Reading the interface of a minibinder against a Prunus ubiquitin-like domain

The starting design is a helical minibinder of 80 residues, directed at a ubiquitin-like domain-containing protein from Prunus. The target sequence may represent just one domain of that protein.

Starting design: SEKEEEKAYTEYIDLAQIVAAENPAEAARLLREAIERYGIKDKKIKQATKNIINYVRRLGAKDPEILRELDELEAKLESQ

Target: MWEDYDPNEIFDFDPFHHPDSNPPPETPLITFVWSGGESILLISLATQIIGVKQLILEVLRIPFPVERQELSWAGQFLRDELTLQDYNIPSETSIILLEKIKVTIYLEAGDIQYEYVIHDSTTIDQLKAKLHAEHDVVIENKVLRMGNAYLPDDAQLFAVGVVEGTTLYLVERFNA

Backbone model:
């Protein structure tokens, strides 16, 4: 029985009916920090991470499909099958929300391409460094181009309009 | 206490979230009970509540009674 046994209010109120008579889990106020700003949700700690991702899409209208969402708390990515309670997430906390996006990068030859699934918060220079580290691609004096725009090295992908399915080209910095 | 009131409020909101897809009218009723029983002033809690109101509005979009109820609830929430 809930402790709000107020004699002025007689309700059959038990929003979290538990078969084993444990008290209902707390419902913290969670702030999601993402490329569009901050968004706020009241979420039961018993909620699985996959369910949190569904609420982010459906309740908050953040347009990241569940399979492309990644949640980060305290330096770790949260696993879909675990609950917020499993991570001991405190009330009134912030969770980082990232979108995993697929980006295709063409080298000047046009016959060579690399696909990456990366967070939308990745910077252009991090992406270039990944090309170099993973494929021995020469990146000195080169820039990434999207359409006709040369992308600044220090910009995050979301900030320059790179989205799921974007095609980029690695080109010489001085085409001028 | 204020902490106990806040806990009770958030339990109403969470239940409304759970039932909304199957019964938007019941979700709206739960939201009304939460908003009318508790004078929540916290800006973040009010915003989280507004997000749920909008969610229920989308689920009950074909029902003018539910839409009118949710409009009234949002107005009451903002006036607190």
């Amino acid at each position: 029985m809930w402790e709000d046994y107020d004699p002025n209010e007689i309700f059959d109120f038990d929003p979290f009916h538990h078969p084993d008579s444990n008290p209902p889990p707390e419902t913290p106020l969670i702030t999601f920090v993402w490329s569009g700003g901050e968004s706020i949700l009241l979420i039961s700690l018993a909620t699985q991470i996959i369910g949190v991702k569904q609420l982010i899409l459906e309740v908050l209208r953040i347009p990241f499909p569940v399979e492309r969402q990644e949640l980060s708390w305290a330096g770790q990515f949260l696993r879909d099958e675990l609950t917020l309670q499993d991570y001991n997430i405190p009330s009134e906390t912030s969770i980082i929300l990232l979108e995993k996006i697929k980006v295709t990068i063409y080298l000047e030859a046009g016959d060579i391409q690399y696909e990456y699934v990366i967070h939308d918060s990745t910077t252009i220079d991090q992406l270039k460094a990944k090309l170099h580290a993973e494929h021995d691609v020469v990146i000195e004096n080169k820039v990434l181009r999207m359409g006709n725009a040369y992308l600044p090295d220090d910009a995050q992908l979301f900030a320059v309009g790179v989205v799921e399915g974007t095609t980029l080209y690695l080109v010489e910095r001085f085409n001028a | 206490s204020e902490k106990e009131e806040e806990k009770a409020y958030t339990e109403y909101i969470d239940l409304a979230q759970i039932v909304a897809a199957e019964n938007p009218a019941e979700a709206a009723r739960l939201l009304r009970e939460a908003i009318e029983r508790y004078g929540i002033k916290d800006k973040k809690i009010k915003q989280a509540t507004k997000n749920i109101i909008n969610y229920v509005r989308r689920l009950g979009a074909k029902d003018p009674e539910i839409l009118r109820e949710l409009d009234e609830l949002e107005a009451k929430l903002e006036s607190q």

The binder meets the target with two helices. On helix 1, T10 and I13 rest against target L42, Q17 hydrogen-bonds to that residue's backbone, and E11 touches target F16. On helix 3, K44, A48 and N51 line the target strand I40–L42, while Y55 and R58 meet target helix residues E58 and V59.

None of these binders was made or tested, so all structures and binding effects are predictions. Each round changes the template, meaning the best design so far. Residues belong to the binder unless marked as the target's.

1. Problem: How do E33Y and K44F change affinity for the target? Solution: They probably lower it. K44 lies against target L29 and I40, whereas E33, on helix 2, has no lasting contact. The variant cannot be placed reliably. A rigid ring may fit less well than flexible lysine, but either change could be responsible.

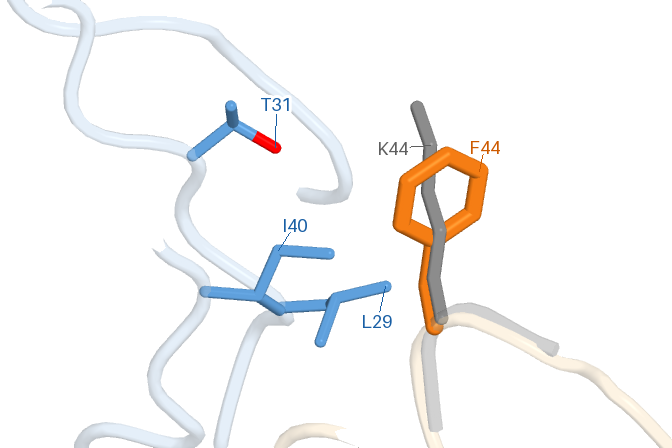
K44F overlaid on the earlier pose near target L29, T31 and I40, with the old side chain gray, the new one orange and target residues blue. Throughout, dashed lines are the polar contacts of just the one model drawn; the discussion ignores those that don't recur across predictions.

2. Problem: What word describes the predicted binding consequence of R37K with K44L? Solution: Decline, and a steep one, leaving no dependable binding arrangement. R37, on helix 2, has no regular target partner. Suspicion again falls on losing K44, whose long stem can cover hydrophobic residues while its charged tip stays in water, though neither round isolates it.

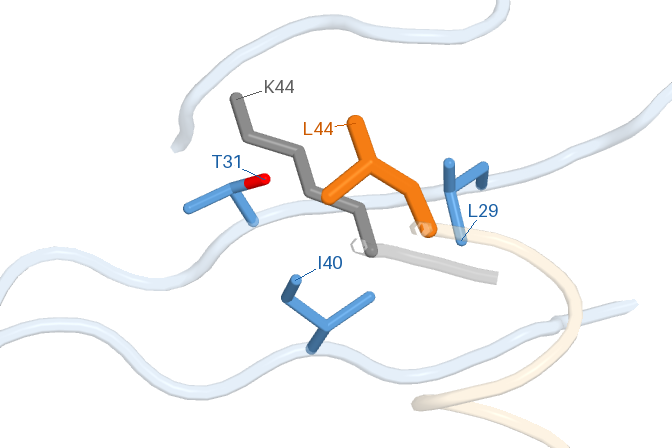
K44L beside target L29, T31 and I40.

3. Problem: Should I expect Y12T to boost binding? Solution: Yes, a boost is likely. Neither residue at this helix 1 position steadily touches the target, but the binder shifts and Q17 gains contact with target L55 and V59. Removing the bulky ring may let the helix settle differently. Y12T enters the template.

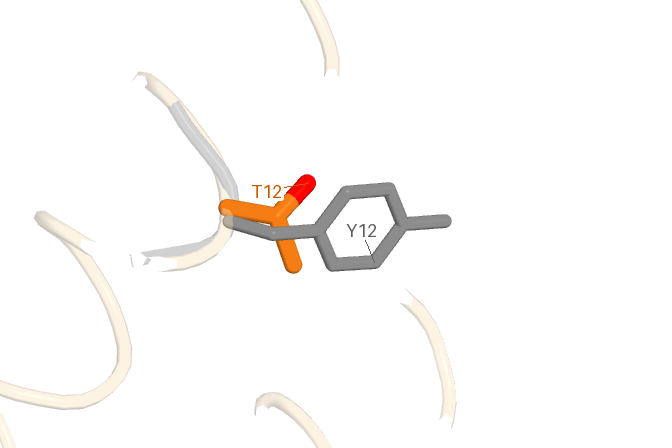
Y12T, with the old binder overlaid on the new pose and no target residue close enough to draw.

4. Problem: Suppose K7L and Y55V were introduced. What would happen to binding? Solution: It would probably weaken greatly. K7, on helix 1, has no stable contact, but Y55 lies against target E58 and V59 and hydrogen-bonds to the former. The variant's placement is uncertain. Valine may be too short and is less suited to helices, although K7L could contribute.

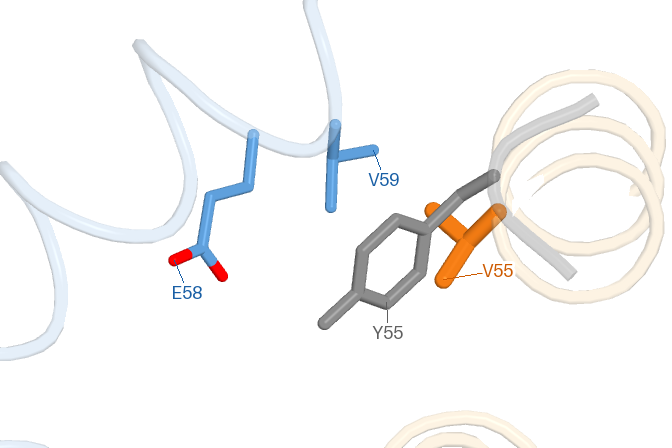
Y55V beside target E58 and V59.

5. Problem: How does E26Q change affinity? Solution: It probably lowers it. Removing this negative charge from binder helix 2 shifts the pose, yet neither side chain holds a target contact. The contacts do not explain the loss.

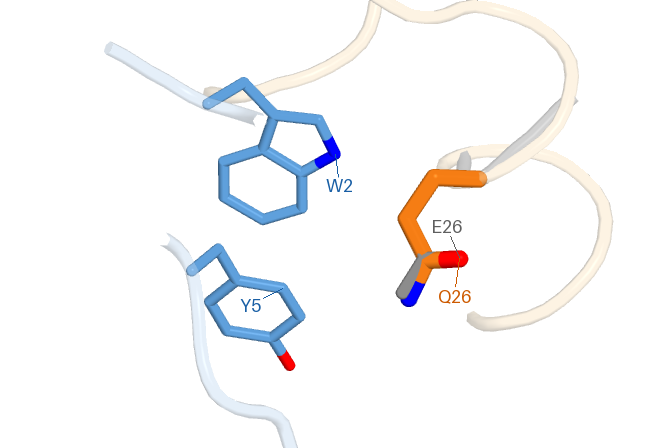
E26Q near target W2 and Y5, with the old binder overlaid on the new pose.

6. Problem: What is expected for binding with E26V and R58L? Solution: Decline, by a wide margin, with no trustworthy pose. Binder E26 makes no steady contact, whereas R58 hydrogen-bonds to the backbone of target E58 and V59. Leucine's side chain cannot form those bonds, a plausible cause that this pair does not isolate.

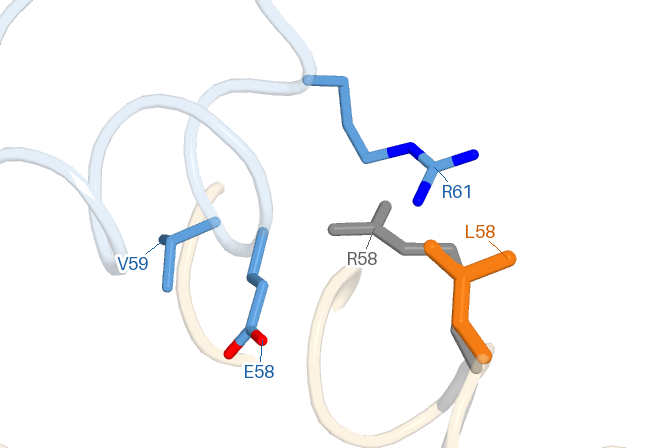
R58L beside target E58, V59 and R61.

7. Problem: Should I expect D14S with A48M to boost binding? Solution: No, expect a large decline. In the template, D14 on helix 1 touches target T27, and A48 sits against target L42. The variant has no reliable fit. Methionine may crowd the strand, or serine may give up a useful contact.

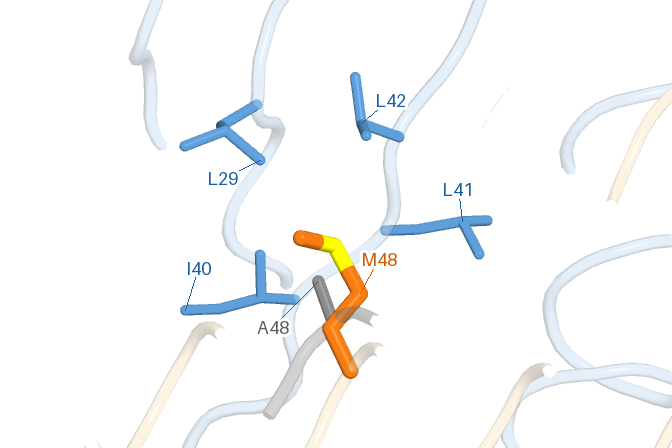
A48M beside target L29, I40, L41 and L42.

8. Problem: Suppose R58W were introduced alone. What would happen to binding? Solution: It would probably weaken sharply, and no convincing pose emerges. Arginine appears valuable despite lying against the like-charged target R61. Its flexible reach and multiple hydrogen-bond donors presumably suit the target backbone in a way that neither tryptophan nor leucine can match.

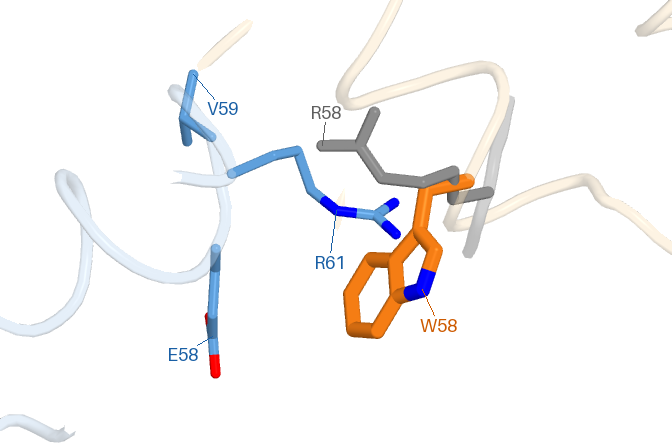
R58W beside target E58, V59 and R61.

9. Problem: How does D42R change affinity? Solution: It probably raises it. D42, in a binder loop, has no consistent partner, but arginine forms a salt bridge with target E92. A longer side chain of reversed charge seems to suit this acidic neighbor. D42R joins the template.

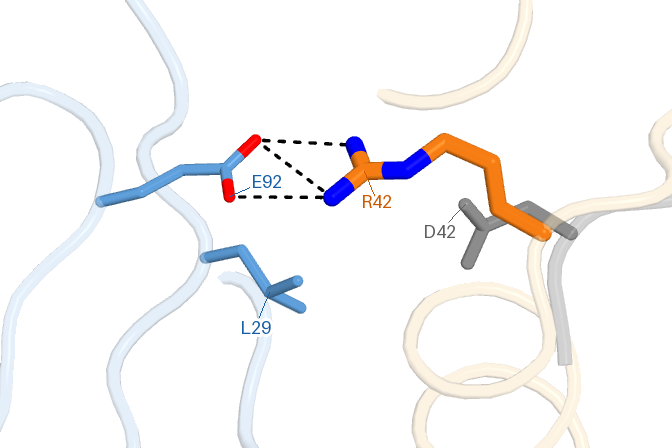
D42R beside target L29 and E92.

10. Problem: What word sums up the predicted effect of N51R on binding? Solution: Decline, and a large one. Arginine still touches target L60 but loses asparagine's hydrogen bond to the backbone of target I40. R58 also loses its bond to target V59. A short polar side chain apparently fits this spacing better.

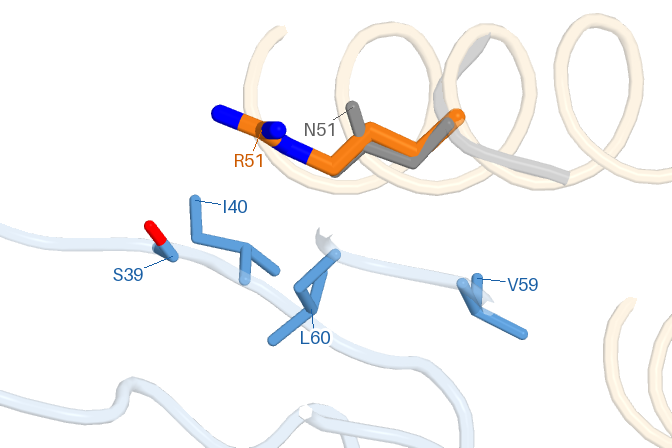
N51R beside target S39, I40, V59 and L60.

11. Problem: Should I expect E11Y to boost binding? Solution: No, expect little change. E11 now only grazes target P24 and T27, while tyrosine rests against target P15, P24 and P25. The binder shifts, and K7 gains a salt bridge with target E26. Aromatic rings often pair well with proline, yet the added contacts bring no clear predicted gain, so the template stays.

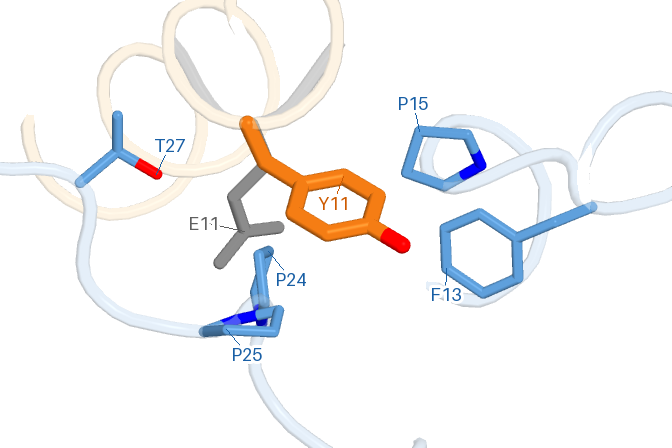
E11Y near target F13, P15, P24, P25 and T27, with the old binder overlaid on the new pose.

12. Problem: Suppose K7R were introduced. What would happen to binding? Solution: Probably very little. The template's K7 has no persistent contact, and arginine merely brushes target P24, P25 and E26. Keeping the charge without gaining a firm partner may explain this. Lysine is retained.

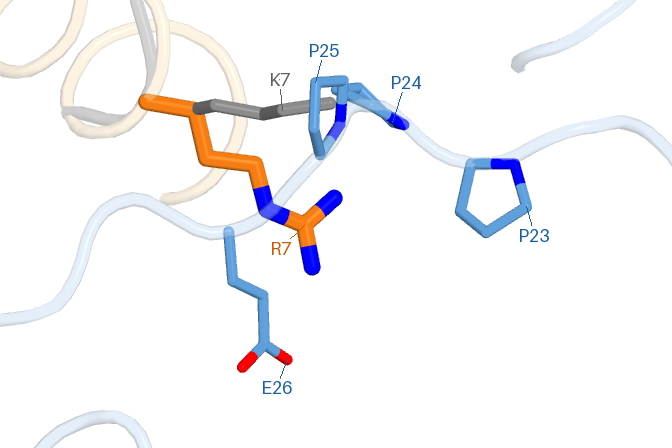
K7R near target P23, P24, P25 and E26, with the old binder overlaid on the new pose.

13. Problem: How do E11Y and L15E together change affinity? Solution: They probably raise it. Y11 turns a glancing contact with target P24 into closer packing, and K7 again pairs with target E26. Position 15, on helix 1, has no steady contact before or after. Since E11Y alone makes little difference, L15E seems to help, independently or with tyrosine, though the contacts do not show how. Both enter the template.

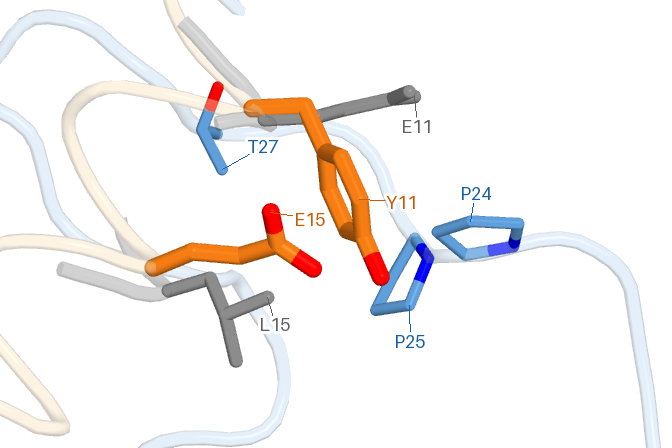
E11Y and L15E, with target P24, P25 and T27.

14. Problem: What is the expected binding consequence of L30I? Solution: Decline. Neither residue engages the target from this helix 2 position. However, Q47 loses contact with target I40, and E6 comes near the like-charged target E92. Isoleucine's different branching may disturb the binder's own packing and so affect the interface.

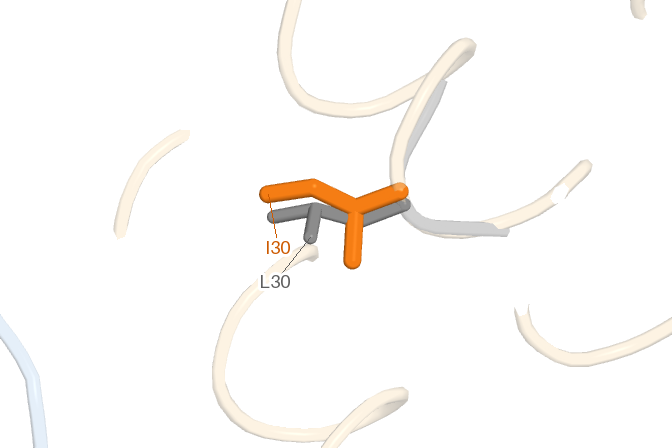
L30I, with the old binder overlaid on the new pose and no target residue within drawing range.

15. Problem: Should I expect Y55L to boost binding? Solution: No, expect a decline. Leucine keeps contact with target V59 but loses target E58, and Q17 no longer rests against target L55 and V59. Alongside round 4, this suggests that tyrosine's broad ring covers the target helix better than smaller aliphatic side chains do.

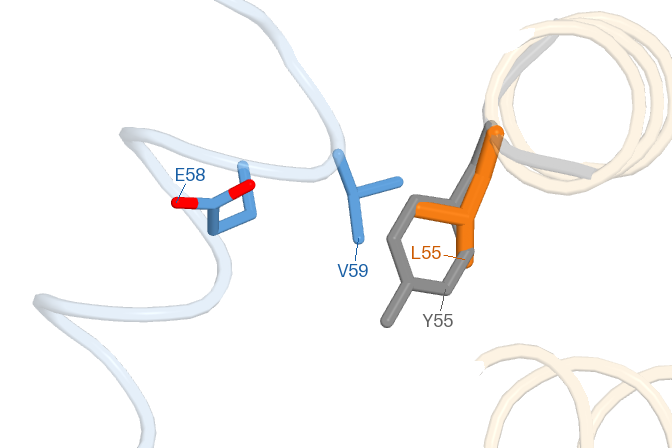
Y55L near target E58 and V59, with the old binder overlaid on the new pose.

16. Problem: Suppose Q17L were introduced. What would happen to binding? Solution: It would likely improve. Leucine keeps contact with target L55 while giving up glutamine's contact with target V59 and its backbone hydrogen bond to target L42. In these hydrophobic surroundings, that bond may not repay the cost of taking an amide out of water. Q17L joins the template.

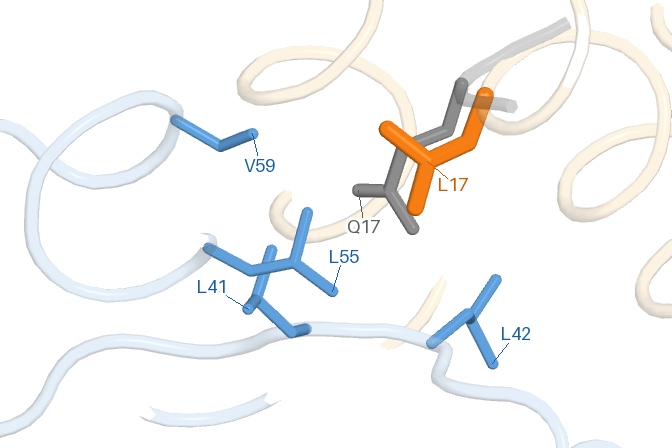
Q17L beside target L41, L42, L55 and V59.

17. Problem: How do T10I and I13E change affinity? Solution: They probably lower it greatly. Both original residues lie against target L42, with T10 also touching target T27, and the variant cannot be positioned with confidence. Putting glutamate's charge against leucine is a likely cost, though T10I may share the blame.

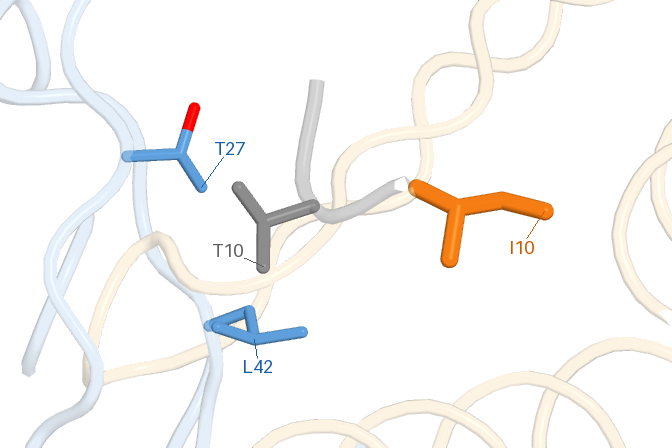
T10I overlaid on the earlier pose near target T27 and L42.

The best design comes from round 16 and carries E11Y, Y12T, L15E, Q17L and D42R. It is predicted to bind far better than the start, with a confidently modelled interface.

Final design: SEKEEEKAYTYTIDEALIVAAENPAEAARLLREAIERYGIKRKKIKQATKNIINYVRRLGAKDPEILRELDELEAKLESQ

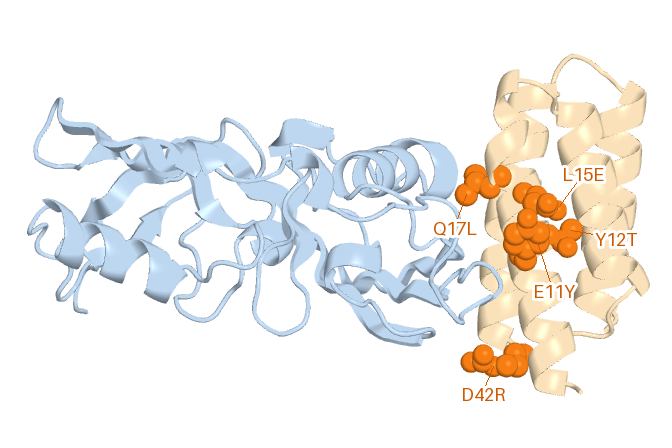
The final complex, with the target pale blue, the binder pale orange and side chains that differ from the start as orange spheres.

The predictions favor a binder that covers the target's hydrophobic I40–L42 strand and neighboring helix with uncharged side chains: T10, I13, a small A48, a nonpolar L17 and an aromatic Y55. They also favor hydrogen bonds to the target backbone, from a short amide at position 51 and arginine at 58. Around this core, R42 and K7 supply positive partners for target E92 and E26, and K44 lies across target L29 and I40. T12 appears to help indirectly, and Y11, against the target's proline-rich loop, is favored in combination with E15.

Single changes argue against replacing N51, Y55 or R58, and against E26Q and L30I despite their lack of target contacts. Paired changes warn, less conclusively, against hydrophobic replacements at position 44, bulk at 48 and charge at 13.